# Fitting an antibody to a Streptomyces DUF4878 protein

The starting design is an antibody Fv, a paired heavy and light variable domain, set against a DUF4878 domain-containing protein from Streptomyces. Every structure here is a computed model, and every verdict on binding is a prediction drawn from the modeled interface, not a measurement.

Target sequence: MQRRQLVTAISAALLLSACGSSNGSDSIEEAKKGARNAVESYVDALNSRDADHLIEVGGVPDDSRARREAGRILADKGGRGLSITEVQIDLDMGPDAGSAKLTAKEKSGRTTQDSFSVVRVHGTWHLTVFTDRPAPSGKSTSSTE

Starting design: VH: QVQLVQSGAEVKKPGASVKVSCKASGYTFTDLSFHWVRQAPGQGLEYMGWIDGANGKTNYAQKFQGRVTMTRDTSISTVYMEVRRLRSDDTAVYYCATLNYLEGVWGQGTLVTVSS VL: DIVMTQSPSSLSASVGDRVTITCRASQNINNFLHWYQHEPGKAPKLLIYAANYLEGGVTSRFSGSGSGTDFTLTISTLQPEDFATYYCLQLHKSPHTFGGGTKVDIK

Structure prediction before any mutation:
């Protein structure tokens, strides 16, 4: 017997309402909402130290590279009790890309500002916070010493 | 797993118009953005512009502004690209694609030949 | 428009060679870069997205590196099926732009 069956059954009130015809043009403001939600999800993932959620928000394949980078991001920025004070979205890179500026306050009282690229993949907005820098070609820089 | 299927090859005379279709399947059409790219014989890939599947907004590369029109029909999951006032140097294979940061899926291409 | 300068425009190589192809962007494009393999008569095939992520089903002989303005595609051990033309594509700003292509021919 799976615990997820009970949770799925409770949330199975999916609104399978018939979507209207395809005249539902999204406004620029609706796209900005999606990008803003991605930033909010990122902050939540950081505060809760949730690597799964972080990878999901980043929109990258869930592989060992992503897991390693998620661990580094959380070690650096996780668990700081961030409270968002402002999110500014600029969708200037075509239909599926833009930038976000985040202003947040740490539990310590420090104010932080970060900037991200935001991307839409299949209608879902993500933050490009996974840069994935594999080891340099030729292995480490100390190899020549 | 998006799949893009384009209309068949066309032969046109200078001054005519051509309208190429691209039918999407395997994903929700209104969640996709569609890009058009062409390749003339012996040339590289040339970007033409995009249309948003959700709202039908378009952006055309400067070279094609005023001659190209992109439209969509969400009821049949299809985008269209029309080139007017064709010239012989519009002879090319025309591709539709779904391009984004994480993905690049292409149609099979449509050869348009413009000859007198 | 962002100009993508791809080098070399062509090269000759033997099976087993290591091949390196570069693209330089006229301005910072972060990691918003694709690499494509293209054979005449076929659709372009995505090899690398986000500058250094390998597309599913693509052989690990291909790898990408770089960010900002300088990018490299590497084929570690060239195989007969790798003789094609390769393109970079920037997805940072509209209109998106391709590099001029690199034709890889058998020596």
């Amino acid at each position: 017997m799976q615990r997820r069956q009970l949770v799925t059954a409770i949330s199975a009130a999916l609104l399978l309402s018939a979507c209207g015809s395809s005249n539902g043009s999204d406004s620029i403001e609706e796209a900005k909402k999606g990008a803003r939600n991605a930033v909010e999800s990122y902050v939540d993932a950081l505060n809760s130290r949730d690597a799964d959620h972080l990878i999901e928000v980043g929109g990258v394949p869930d592989d060992s590279r992503a897991r390693r980078e998620a661990g580094r991001i959380l070690a650096d920025k996780g668990g700081r009790g961030l409270s968002i004070t402002e999110v500014q979205i600029d969708l200037d890179m075509g239909p599926d890309a833009g930038s976000a500026k985040l202003t947040a306050k740490e539990k310590s009282g420090r104010t932080t500002q970060d900037s991200f690229s935001v991307v839409r993949v299949h209608g879902t907005w993500h933050l490009t916070v996974f840069t994935d820098r594999p080891a340099p070609s030729g292995k480490s820089t100390s190899s020549t010493e | 797993q998006v799949q893009l299927v384009q209309s068949g090859a066309e032969v046109k005379k200078p001054g005519a118009s051509v309208k190429v279709s691209c039918k999407a399947s395997g994903y929700t059409f209104t969640d996709l953005s569609f890009h058009w790219v062409r390749q003339a014989p012996g040339q590289g890939l040339e970007y033409m512009g995009w249309i948003d599947g959700a709202n039908g907004k378009t952006n055309y590369a400067q070279k094609f502004q005023g001659r190209v029109t992109m439209t969509r029909d969400t009821s049949i999951s299809t985008v269209y690209m029309e080139v007017r006032r064709l010239r012989s140097d519009d002879t090319a294979v025309y591709y539709c694609a779904t391009l984004n940061y994480l993905e690049g899926v292409w149609g099979q291409g449509t050869l348009v030949t413009v000859s007198s | 428009d962002i100009v993508m300068t791809q080098s070399p425009s062509s090269l000759s190589a033997s099976v087993g060679d290591r091949v390196t192809i570069t693209c330089r962007a006229s301005q910072n494009i972060n990691n918003f870069l694709h690499w494509y393999q293209h054979e005449p008569g076929k659709a372009p095939k995505l090899l690398i997205y986000a500058a250094n992520y390998l597309e599913g089903g693509v052989t690990s002989r291909f790898s990408g590196s770089g960010s900002g303005t300088d990018f490299t595609l590497t084929i570690s051990t060239l195989q007969p099926e790798d003789f094609a033309t390769y393109y970079c594509l920037q997805l940072h700003k509209s209109p998106h732009t391709f590099g001029g292509g690199t034709k890889v021919d058998i020596k």

Numbering runs sequentially along each chain, without a standard antibody scheme. Antibody residues are labeled heavy or light, and all others belong to the target.

The heavy chain grips two target loops. Heavy Y27, D31 and E103 gather around H122, while heavy S33, W50 and D52 lie against the stretch from G94 to D96. Heavy D52 also forms a salt bridge with R120. Between the loops, heavy Y101, heavy L102 and light F32 cover a strand carrying S117, V119 and V121. Light Y53 rests on P61, and light H92 on M93.

## Trial 1: light 31 and 92

Two light-chain mutations come together: N to T at position 31, in CDR-L1, and H to F at position 92, in CDR-L3. Light N31 only grazes F130, and light H92 lies against M93.

The pair comes out far ahead of the starting design in the prediction and becomes the running best. The pose shifts, with light T31 brushing T131 and light F92 still on M93. Phenylalanine is a natural partner for methionine, but this trial cannot apportion the gain between the mutations.

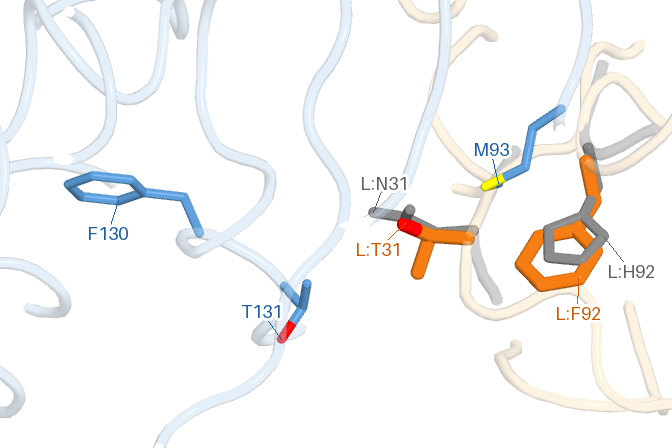
Light N31T and H92F near M93, F130 and T131, with old side chains in gray, new ones in orange and target residues in blue. In every panel, a dashed line is a polar contact in that particular model; only those that persist from model to model count as bonds in the text.

## Trial 2: heavy 32 and light 49

The mutations are L to A at heavy position 32, in CDR-H1, and Y to H at light position 49, in the framework. The old residues make only glancing contact, with H122 and P61 respectively.

This variant falls behind the running best in the prediction. Heavy A32 skims R120, and light H49 has no stable contact. Both side chains shrink, which may remove support for the binding loops, though either mutation could be responsible.

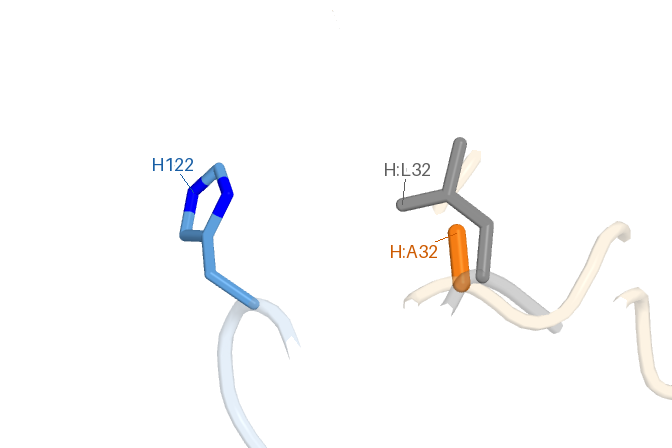
Heavy L32A beside the target's H122.

## Trial 3: light 53 and 92

The light chain takes Y to N at position 53, in CDR-L2, and F to Y at position 92. Light Y53 lies across V60, P61 and R65, and light F92 touches M93.

The prediction puts the result far behind. In a shifted pose, light N53 hydrogen-bonds to R65, light Y92 stays on M93, and heavy Y27 gains a hydrogen bond to H122. Those bonds may be poor compensation for the lost ring at light 53, but the added hydroxyl at light 92 could also contribute.

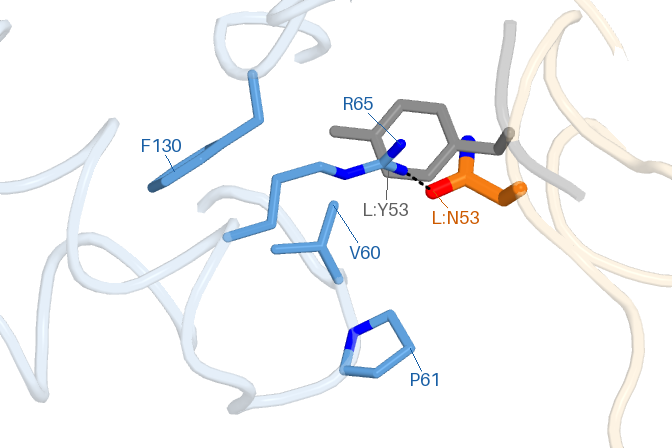
Light Y53N with V60, P61, R65 and F130.

## Trial 4: light 30

Next is N to R at light position 30, in CDR-L1. In the running best, this asparagine just reaches S117.

Arginine comes out ahead in the prediction and is carried forward. It hydrogen-bonds to S117 and lies against D132, forming a salt bridge. As the pose adjusts, heavy Y101 packs against T131 and hydrogen-bonds to it, light T31 bonds to the T131 backbone, and light F32 leaves T128. The long, positive side chain probably helps by reaching an acidic partner and securing this target loop.

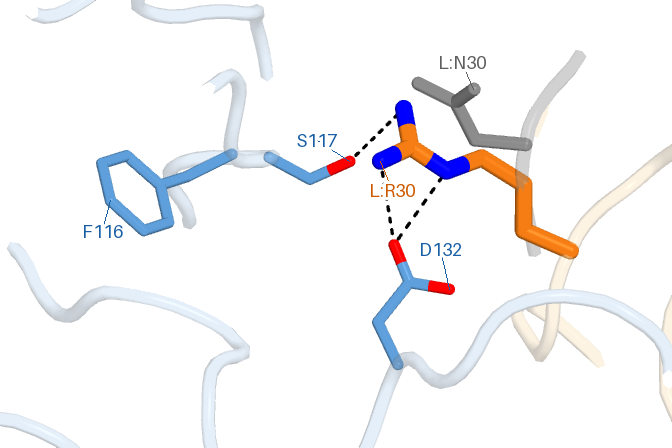
Light N30R with F116, S117 and D132.

## Trial 5: light 32

This trial changes F to V at light position 32, also in CDR-L1. The phenylalanine spans M93, S117 and V119.

The variant lands far behind in the prediction. The model cannot place it with confidence, so there are no new contacts to interpret. Valine is hydrophobic too, but probably too short to bridge the M93 loop and the strand.

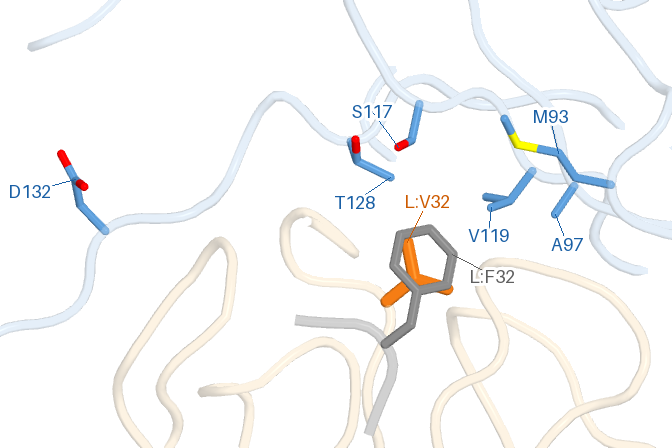
Light F32V with M93, S117, V119 and T128.

## Trial 6: heavy 101

In CDR-H3, the mutation is Y to N at heavy position 101. The tyrosine covers V119, T128 and T131 and hydrogen-bonds to T131.

Asparagine comes out far behind in the prediction, with no reliable pose. It can form hydrogen bonds, but likely lacks the reach and broad face that let tyrosine pack and bond at once.

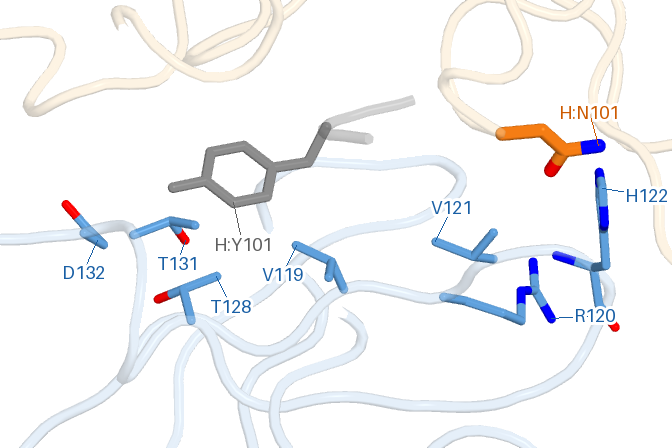
Heavy Y101N laid onto the earlier design's pose, near V119, T128 and T131.

## Trial 7: heavy 102

One step along CDR-H3 comes L to F at heavy position 102. The leucine touches G59 and V121.

The prediction places phenylalanine ahead, making this the new running best. With a shift in pose, the ring keeps both contacts and extends to V119 and H126. A larger, flat side chain seems to fill the space between the G59 loop and the strands more completely.

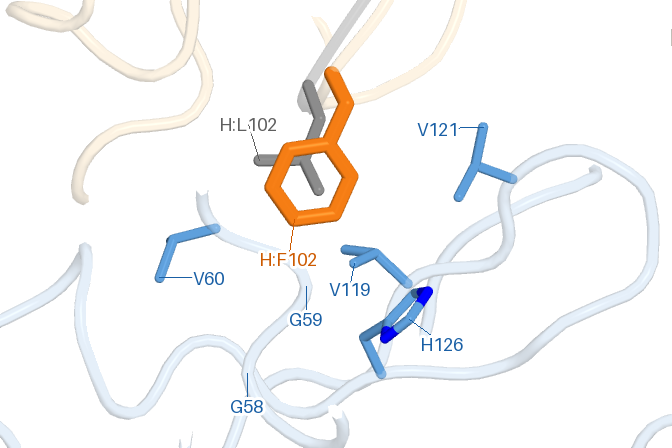
Heavy L102F among G59, V119, V121 and H126.

## Trial 8: light 91

Here the mutation is L to I at light position 91, in CDR-L3, where leucine has only a faint contact with M93.

The two designs come out about level in the prediction, so leucine stays. Light I91 has no lasting target contact. Exchanging similar hydrophobic residues at the fringe of the interface apparently matters little.

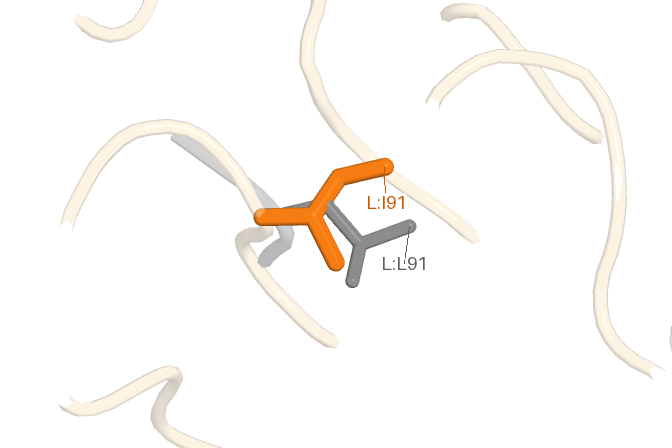
Light L91I, with no target residue close enough to draw.

## Trial 9: heavy 34

This trial makes F to I at heavy position 34. Although it belongs to CDR-H1, the phenylalanine does not consistently touch the target.

The prediction is essentially unchanged, and the running best stands. Isoleucine makes no regular contact either. The side chain may face into the antibody, where another hydrophobic residue can serve.

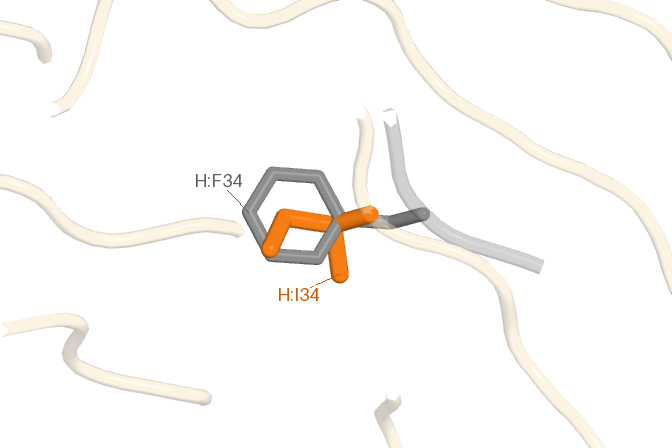
Heavy F34I, with no target residue near enough to show.

## Trial 10: light 32

The mutation is F to L at light position 32, whose ring still rests on M93, S117 and V119.

Leucine comes out behind in the prediction, though by less than valine did. It keeps only V119. The pose shifts: heavy F102 trades V119 for V60, while light R30 gains a hydrogen bond to S115 and contact with F116. Leucine's extra length over valine plausibly recovers part of the ring's coverage.

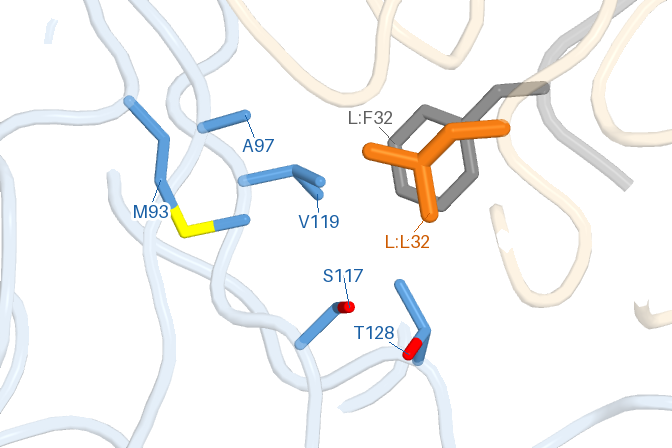
Light F32L with M93, S117 and V119.

## Trial 11: light 32

Now comes F to Y at light position 32, adding a hydroxyl to the ring that contacts M93, S117 and V119.

In the prediction, tyrosine trails far behind. It packs against S117 and V119 and even hydrogen-bonds to S117, but the pose moves and its M93 contact disappears. The site seems to need a close fit, with smaller residues underfilling it and a polar tip displacing the ring.

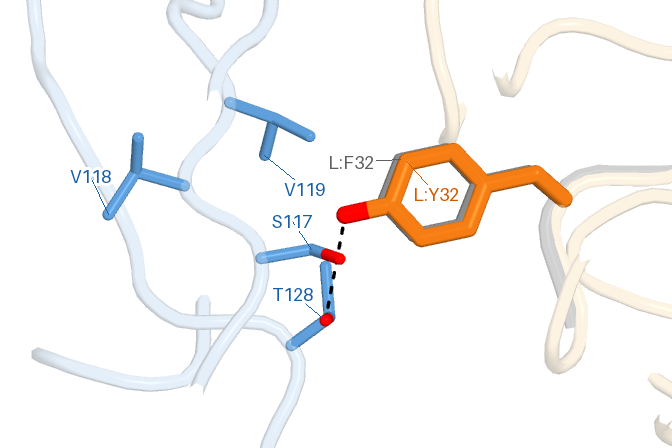
Light F32Y with the old binder laid onto the new pose, near S117, V119 and T128.

## Trial 12: heavy 101

This trial changes Y to D at heavy position 101, replacing the ring that lies on V119, T128 and T131 and bonds to T131.

Aspartate finishes far behind in the prediction, and its placement is uncertain. Since neutral asparagine also fared badly, losing the large aromatic side chain is a likelier shared cause than charge.

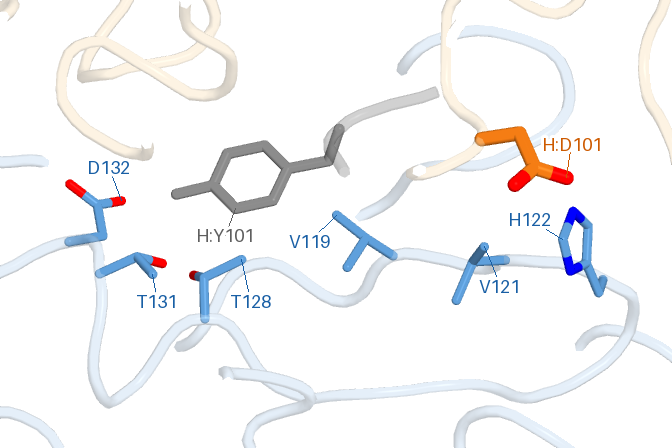
Heavy Y101D laid onto the earlier design's pose, near V119, T128, T131 and D132.

## Trial 13: light 92

The mutation F to H at light position 92 restores the starting residue. The phenylalanine it replaces sits against M93.

Neither design pulls ahead in the prediction, and light F92 is retained. Histidine touches M93 too, so either ring appears adequate. This hints that light T31 drove the gain in trial 1, although the design has changed since then.

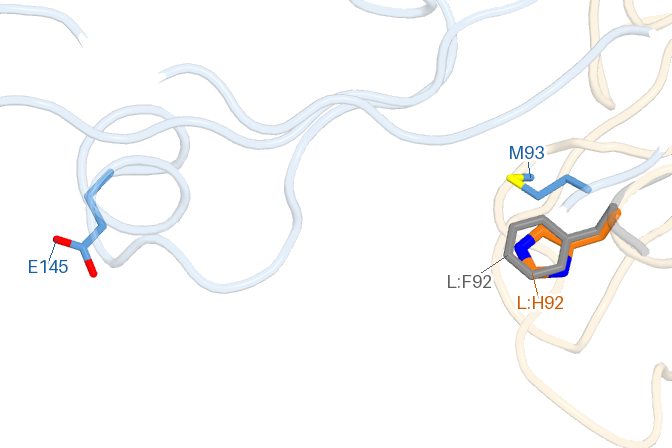
Light F92H with M93 and E145.

## Trial 14: heavy 100 and light 53

The mutations are N to K at heavy position 100, in CDR-H3, and Y to L at light position 53. Heavy N100 contacts V121, and light Y53 covers V60, P61, R65 and T131.

Together they come out far behind in the prediction, without a trustworthy pose. A charged lysine may sit poorly against V121, or leucine may cover too little of the tyrosine's patch. The trial cannot separate these explanations.

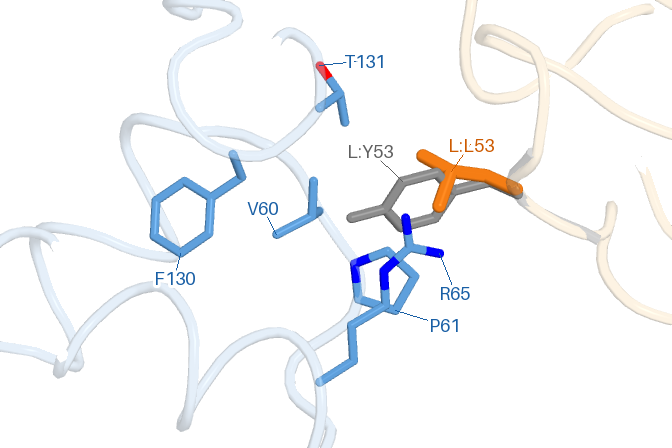
Light Y53L laid onto the earlier design's pose, near V60, P61, R65 and T131.

## What this target wants

The best design overall comes from trial 7 and is far ahead of the start in the prediction, with a confidently modeled interface. It carries light N30R, N31T and H92F, plus heavy L102F.

Final design: VH: QVQLVQSGAEVKKPGASVKVSCKASGYTFTDLSFHWVRQAPGQGLEYMGWIDGANGKTNYAQKFQGRVTMTRDTSISTVYMEVRRLRSDDTAVYYCATLNYFEGVWGQGTLVTVSS VL: DIVMTQSPSSLSASVGDRVTITCRASQNIRTFLHWYQHEPGKAPKLLIYAANYLEGGVTSRFSGSGSGTDFTLTISTLQPEDFATYYCLQLFKSPHTFGGGTKVDIK

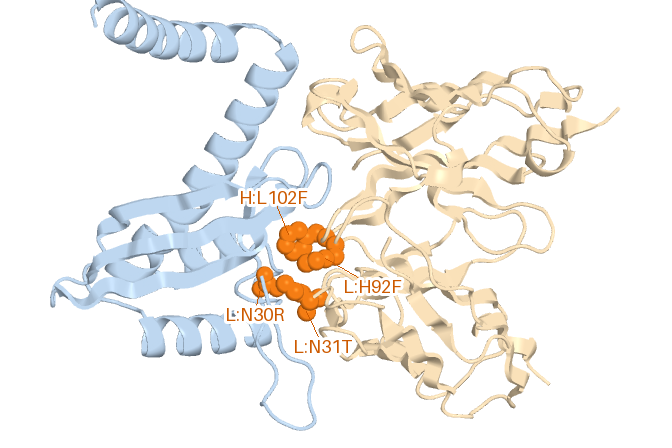
The final complex, with the target in pale blue, the binder in pale orange and side chains that differ from the start as orange spheres.

The predictions favor aromatic side chains around V119: phenylalanine at light 32, tyrosine at heavy 101 and phenylalanine at heavy 102. Beside that core, they favor arginine at light 30 to reach S117 and D132, and probably threonine at light 31 to bond with the T131 backbone. The heavy-chain contacts with H122, G94 to D96 and R120 persist, though they were not tested directly.

Light 92 accepts phenylalanine or histidine, and light 91 and heavy 34 each tolerate isoleucine. Light Y53 and heavy N100 look worth keeping, as do heavy L32 and light Y49, although these were changed only in paired mutations.

The predictions argue against shrinking light F32 or adding a hydroxyl to it, and against small polar or acidic residues at heavy 101. In these models, a new hydrogen bond does not appear to make up for lost aromatic packing.